# Exploring a minibinder's interface with a DUF6948 protein

We began with a 65-residue minibinder set against a DUF6948 domain-containing protein from Caulobacteraceae. Every complex here was modeled, and every binding outcome is a prediction rather than a measurement.

The target sequence: MGENATITGEAHGLVLVVADRGFVWVGETVTTPDWVEIKNARCVRRWGTTKGLNQLAIEGPQSSTQLDAPADLKVSRKALIAIIPCEAEKWAA

The starting design: PPLLELDADYERRLRFFVRNQREQHPDDSNDELLENIFSDLAKQFPDSGQRARLRAMIRRILREQ

Predicted complex (target, then binder):
């Protein structure tokens, strides 16, 4: 069997990934023991919210929310602070 | 195995998050910041004992700043 020590990742769907050093990304996310893998990740440069990240996740981008262009990326599990599920309908553009 | 653990490494990461929240909300009291930060993070820790530890950790960090 040519498997890595990490067999499969856990799918989380569309989430906000909150990480060390002030980074927040939104994207389709899979976690493995070592990594948080974010497909079509967009950095959230400005939350644009009055209440926090739960508001952003549930209500979607606000008028002052700033998102970078999408790119696939991986974040170390050791940098992770939170994974916050997004309401997919509110993030569908 | 749990996605996150409330250990010293997590507390270090949380300190930066808390500082950012204070900077973005300079008019909020520590109690207001605590509740907002806790609301964002609590679901990561389903056990009530873990959530109590998280709340205490956030309060401690806010007091230190």
């Amino acid at each position: 069997m040519g498997e890595n020590a990490t067999i499969t990742g856990e799918a989380h769907g569309l989430v906000l990934v909150v990480a060390d050093r002030g980074f927040v990304w939104v994207g389709e996310t899979v976690t493995t023991p070592d990594w948080v893998e974010i497909k079509n990740a967009r950095c959230v440069r400005r939350w644009g919210t009055t209440k926090g990240l739960n508001q952003l996740a549930i209500e979607g981008p606000q008028s002052s929310t700033q998102l970078d262009a999408p790119a696939d990326l991986k974040v170390s599990r050791k940098a992770l602070i939170a994974i916050i599920p997004c309401e997919a309908e509110k993030w569908a553009a | 195995p749990p996605l996150l653990e409330l250990d010293a490494d997590y507390e270090r990461r949380l300190r930066f998050f808390v500082r950012n929240q204070r900077e973005q909300h300079p008019d909020d009291s520590n109690d207001e910041l605590l509740e907002n930060i806790f609301s964002d993070l609590a679901k990561q820790f389903p056990d009530s004992g873990q959530r109590a530890r998280l709340r205490a950790m956030i309060r401690r960090i806010l007091r230190e700043q």

The binder met the target with its opening loop and two helices. The loop lay against target L80 and its neighbors. The first helix reached across target K78 through I81, the D20–G22 turn, and a hydrophobic patch of V18, W47 and L53. The second helix touched target G52 through N54 and the I81–I83 strand.

Each mutant was compared with the best design up to that point, which I'll call the working design. Substitutions always name binder residues.

## N20R

Binder N20, in the first helix, only grazed target G22. Arginine here was predicted to be advantageous, and the mutant became the working design. R20 hydrogen-bonded to the backbone of target G22 and R45 and lay against W47, while binder Q24 and H25 gained bonds to target W47 and T49. The longer side chain probably reached backbone carbonyls that asparagine could not.

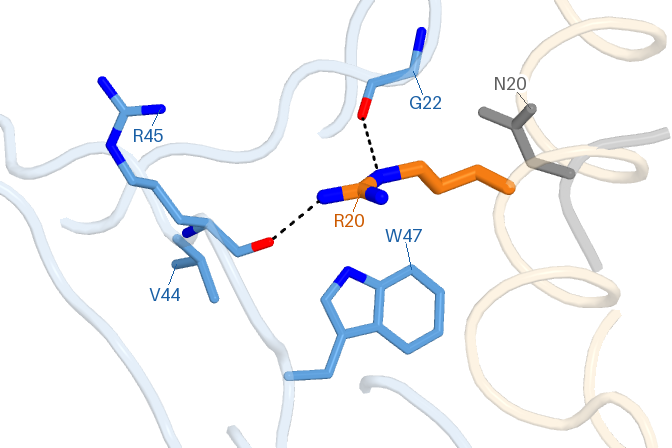
N20R beside target G22, V44, R45 and W47, with the old side chain gray, the new one orange and target residues blue. Only one of the repeated predictions is pictured each time, with dashes for its possible hydrogen bonds; the text follows the consensus of the predictions, so the two can differ.

## R13V and F16M

Binder R13 lay across target D20, K78, A79 and I81 and hydrogen-bonded to the backbone of K78 and L80. Binder F16 rested on target R21. The calculation disfavored this pair, and we left it behind. Methionine kept the R21 contact, but valine could not make arginine's bonds, and binder R12 lost its salt bridge to target D20. I would suspect R13V, although the substitutions were not separated.

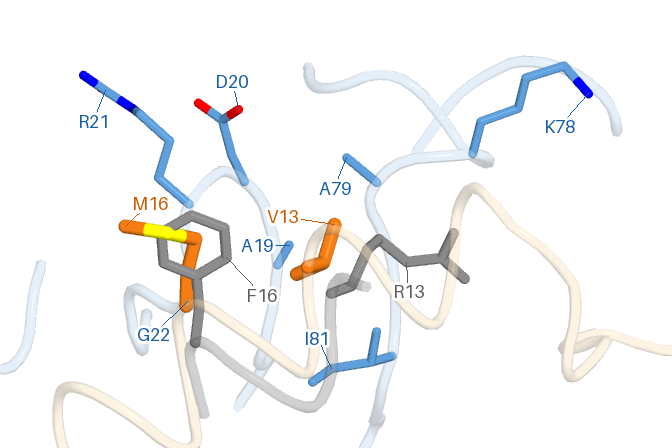
R13V and F16M near target D20, R21, K78, A79 and I81.

## Q44N

In the second helix, binder Q44 touched target A82 and I83 and hydrogen-bonded to the I83 backbone. Shortening it to asparagine was favored by the calculation, so Q44N joined the working design. N44 kept that bond and the A82 contact, and farther away binder N36 gained a bond to the backbone of target K51. The local contacts offered no clear explanation for the gain.

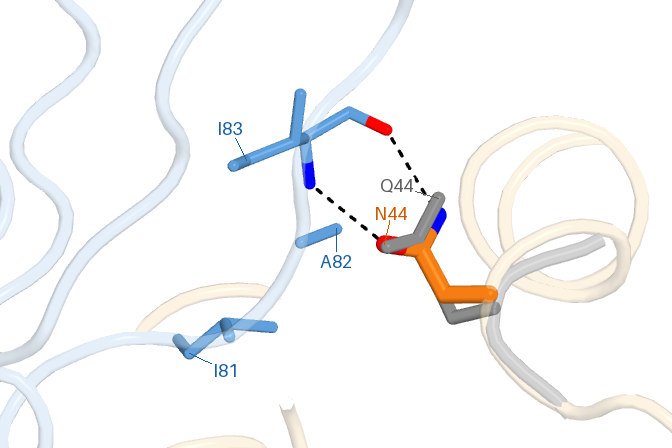
Q44N alongside target I81, A82 and I83.

## P1S

The binder's first residue, P1, just brushed target R77. Serine was predicted to be tolerated, with no gain, and we kept proline. S1 made no lasting contact, suggesting that the chain's tip contributed little.

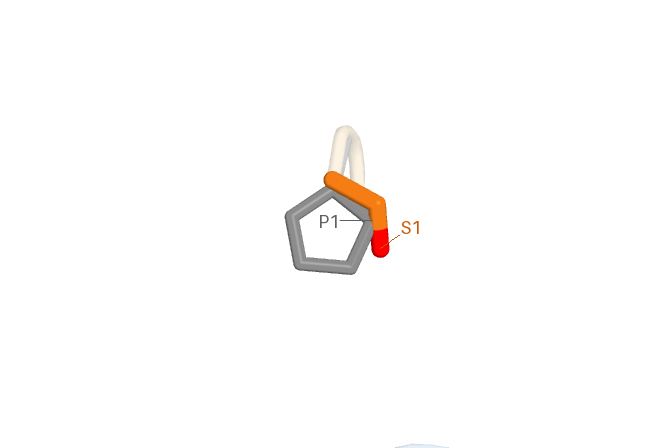
P1S, with no target residue near enough to be drawn.

## Q21F and H25Q

Binder Q21 touched target W47 and bonded to the K51 backbone. Just past the helix, binder H25 lay along target W47 and T49 through K51, hydrogen-bonding to T49. Together the substitutions were predicted to be advantageous, and both entered the working design.

F21 settled against target W47 and G52. Q25 retained a bond to T49 and engaged the backbone of T50, K51 and G52. An aromatic ring plausibly suited the tryptophan, and a flexible amide the exposed loop backbone, but neither can take the credit alone.

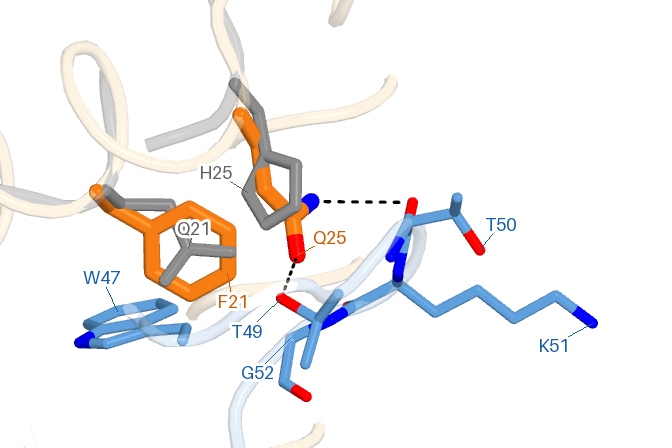
Q21F and H25Q against target W47, T49, T50, K51 and G52.

## L3P

Binder L3, in the opening loop, nestled among target T31, R77, L80 and I83. The calculation neither favored nor disfavored proline, and leucine stayed. P3 held none of those contacts, so they apparently mattered less than the model's snug fit suggested.

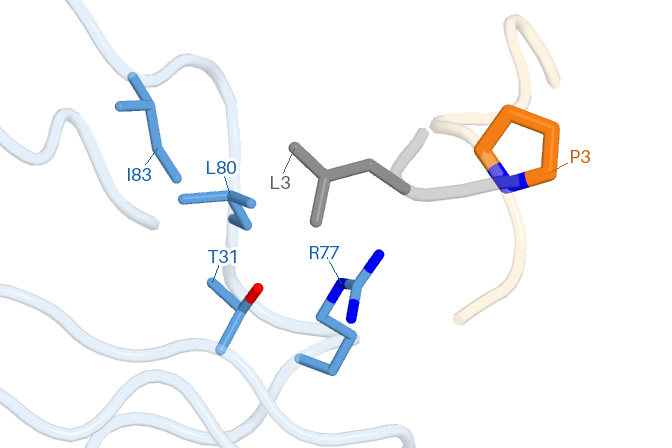
L3P near target T31, R77, L80 and I83.

## F21Y

Binder F21 covered target W47 and G52. Adding a hydroxyl was predicted to be tolerated, leaving the working design unchanged. Tyrosine touched the same residues without a new hydrogen bond, so the ring was probably the useful part.

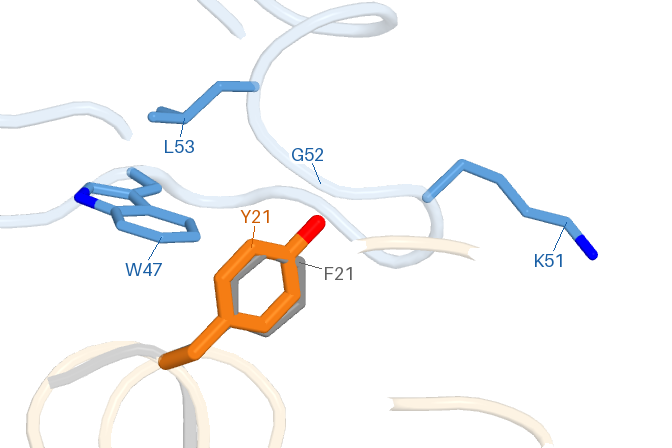
F21Y beside target W47, K51, G52 and L53.

## R13Y and F21L

This mutant replaced binder R13, which bonded to the backbone of target K78 and L80, and F21, the ring over target W47 and G52. It was predicted to be severely damaging and was dropped. Y13 touched the same surface as arginine but lacked its backbone bonds. L21 no longer reached G52, and binder Q25 lost its bonds to target T49 and T50. Either substitution, or both, could have been responsible.

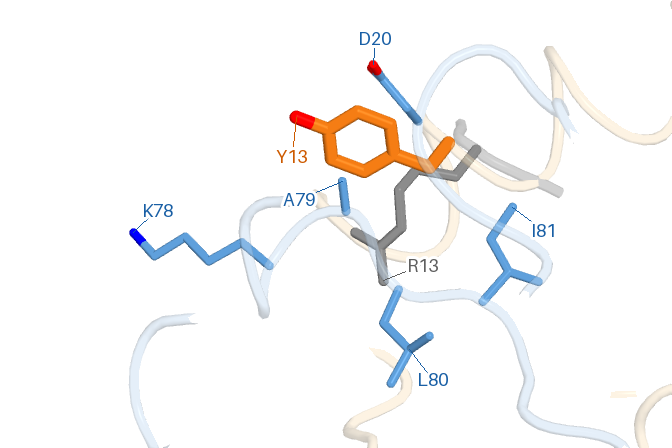
R13Y among target D20, K78, A79, L80 and I81.

## L3M

We returned to binder L3 and its niche between target T31, R77, L80 and I83. Methionine made no appreciable difference to the prediction and was not adopted. It only skimmed R77, again suggesting that filling this niche was optional.

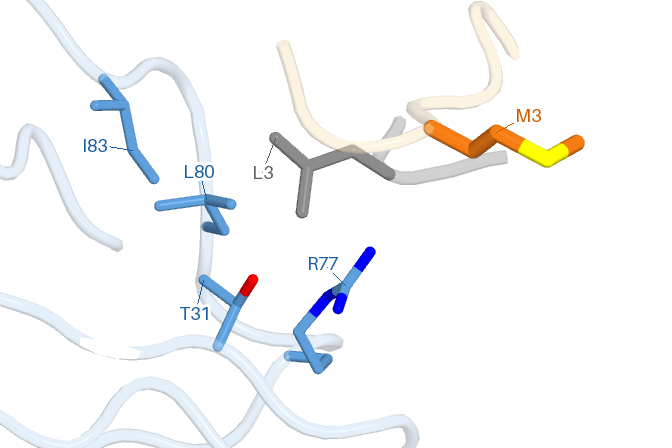
L3M near target T31, R77, L80 and I83.

## F16I and N44Q

Binder F16 leaned on target R21, while N44 touched target A82 and bonded to the I83 backbone. The pair was predicted to be tolerated, and the working design stood. Isoleucine kept the R21 contact, and glutamine kept the bond while touching I83 again. Asparagine's earlier advantage was not evident here, perhaps because the surrounding sequence had changed.

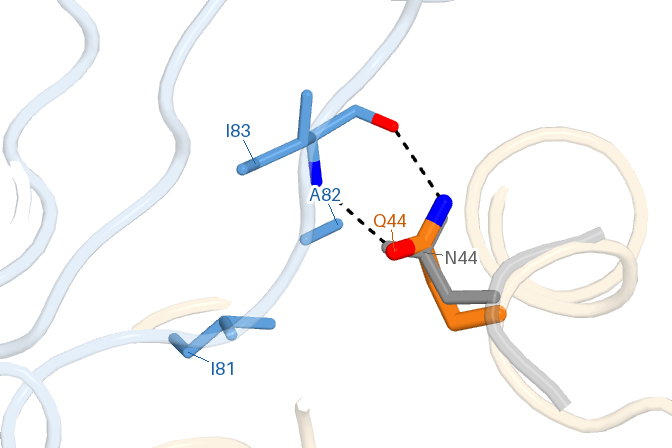
N44Q alongside target I81, A82 and I83.

## L3V and F16K

Here the substitutions fell on binder L3, beside target L80 and I83, and F16, against target R21. The calculation was indifferent, so neither was retained. Valine made only a glancing contact with target R77. Lysine stayed against R21 and formed a salt bridge with target D20 as binder R12 lost its own, which may have been an even trade.

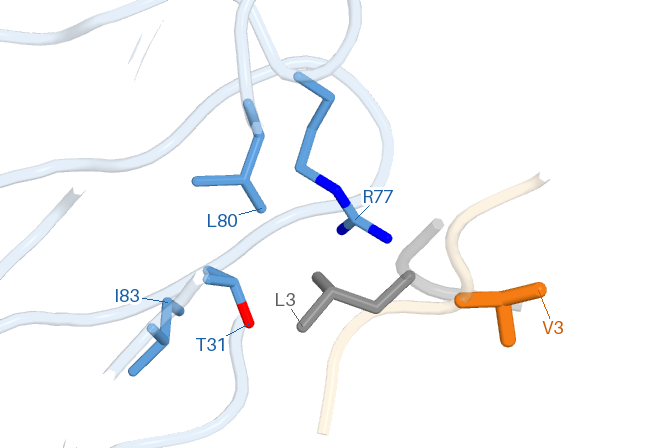
L3V near target T31, R77, L80 and I83.

## L4I

Binder L4 rested against target L80 and I81. Its isomer was predicted to be tolerated but was not carried forward. I4 touched L80 and A82 instead, apparently exchanging one hydrophobic contact for a comparable one.

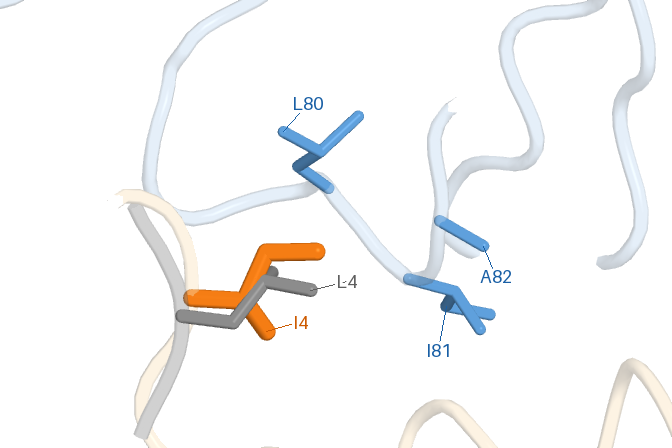
L4I beside target L80, I81 and A82.

## N44M

Binder N44 sat by target A82, hydrogen-bonded to the I83 backbone. Methionine came out about level in the calculation, and asparagine remained. M44 lost the bond but lay against both A82 and I83, so nonpolar contact may have compensated.

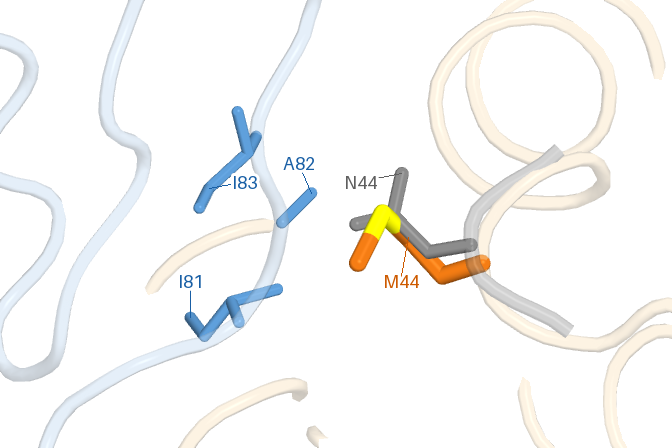
N44M alongside target I81, A82 and I83.

## S39H

Binder S39, in the second helix, hydrogen-bonded to target N54. Histidine was predicted to be tolerated, with no improvement to keep. It also bonded to N54 and rested against it, suggesting that either polar side chain could serve.

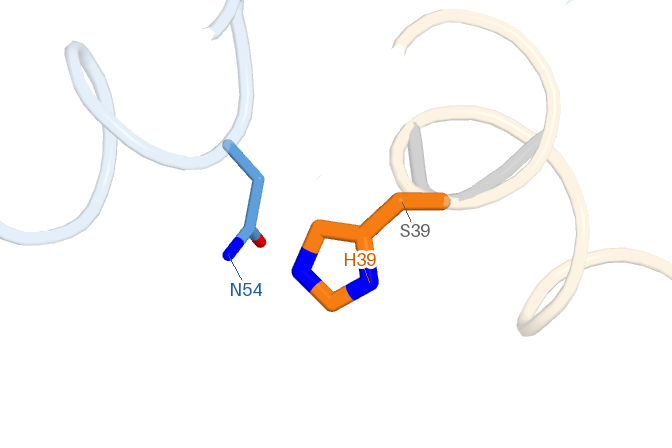
S39H next to target N54.

## L4W and Y10D

Binder L4 touched target L80 and I81, and binder Y10 both lay against I81 and hydrogen-bonded to its backbone. The calculation strongly disfavored this mutant, and we discarded it. Neither new residue held a stable contact, and binder L3 slipped from target T31 and R77. Aspartate probably could not replace tyrosine's reach and nonpolar surface, though the bulky tryptophan may also have disturbed the loop.

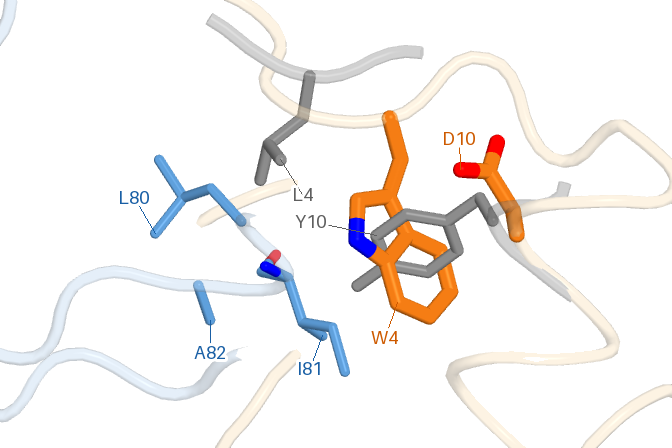
L4W and Y10D near target L80, I81 and A82.

## F16G

Binder F16 had target R21 as its steady partner. Even removing the side chain was predicted to be tolerated, though the working design kept phenylalanine. Glycine lost the contact, implying that this ring added little. That also pointed toward R13V as the problem in the earlier pairing with F16M.

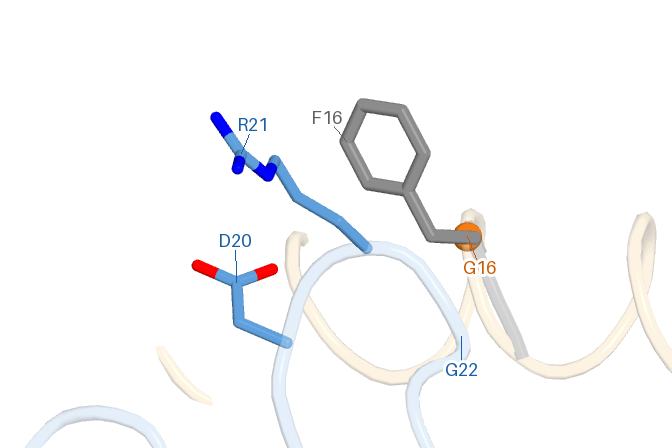
F16G near target D20, R21 and G22.

## D40E

Binder D40 sat against target G52 and L53, hydrogen-bonding to the backbone of L53 and N54. Lengthening it by one carbon was predicted to be damaging, so aspartate stayed. Glutamate kept those bonds, but binder Q25 lost its bonds to the backbone of target T50 and G52 while gaining one at T49, and binder N36 left target K51. The extra length may have shifted how the binder sat against this loop.

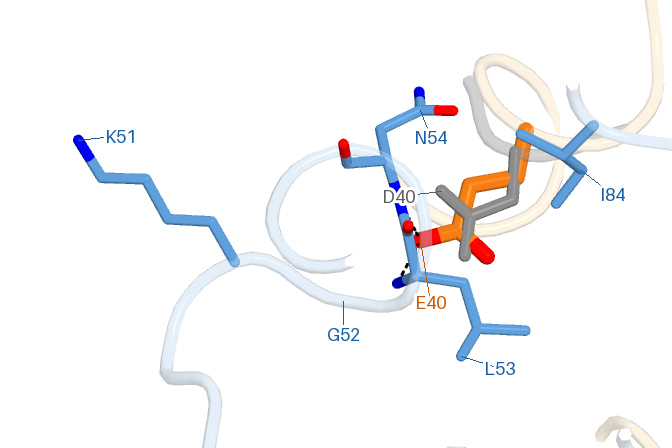
D40E beside target G52, L53 and N54.

## Y10I and L41F

Binder Y10 and L41 both touched target I81, with the tyrosine also bonding to its backbone. This pair was predicted to be heavily damaging and was set aside. F41 reached I81 and A82, but I10 lost steady contact, and the binder's opening loop loosened from target T31, R77 and L80. As with Y10D, losing tyrosine was a likely cause, although crowding by phenylalanine could not be excluded.

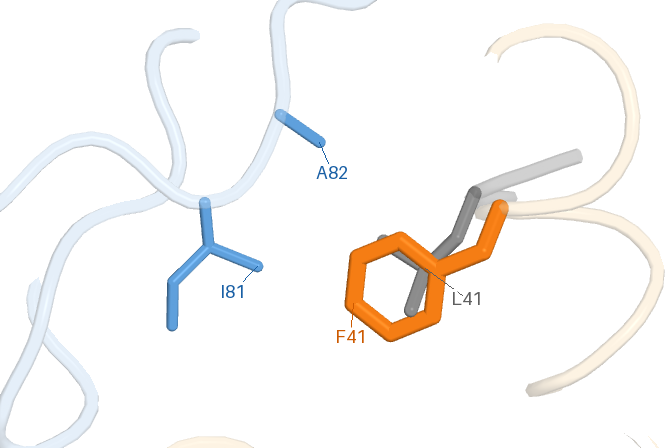
L41F beside target I81 and A82.

## R12N

Binder R12 formed a salt bridge with target D20. Asparagine left the prediction essentially unchanged and was not taken up. It made no persistent contact, so the bridge appeared dispensable, as solvent-exposed charge pairs often are.

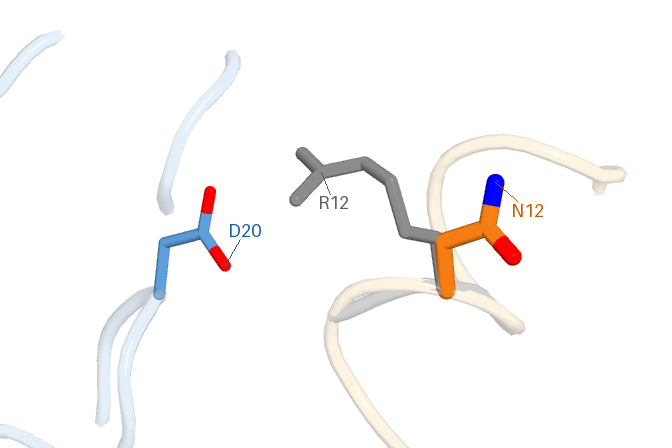
R12N near target D20.

## What this target wants from a binder

The best design overall carried N20R, Q21F, H25Q and Q44N, and the calculation strongly favored it over the start.

Its sequence: PPLLELDADYERRLRFFVRRFREQQPDDSNDELLENIFSDLAKNFPDSGQRARLRAMIRRILREQ

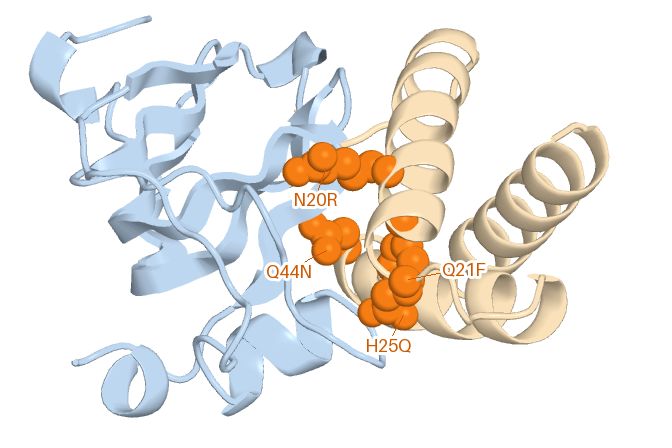
The final complex, with the target pale blue, the binder pale orange and side chains that differ from the start shown as orange spheres.

The predictions favored hydrophobic contact paired with hydrogen bonds to the target's backbone. Around target W47 and its loop, that meant a long arginine at binder position 20, an aromatic ring at 21 together with glutamine at 25, and a short aspartate at 40. Binder F17 sat against target V18, W47 and L53, but was never varied.

Around target K78 through I81, the predictions favored keeping binder Y10 and R13, each combining side-chain contact with backbone bonding. Every mutant replacing either was disfavored, though each carried a second substitution. Position 44 accepted an amide or methionine, with asparagine favored when first introduced.

Binder positions 1, 3, 12, 16 and 39 tolerated the changes tried, and position 4 accepted isoleucine. The changes to avoid, on these predictions, were lengthening D40 and giving up the bonding side chains of Y10 or R13.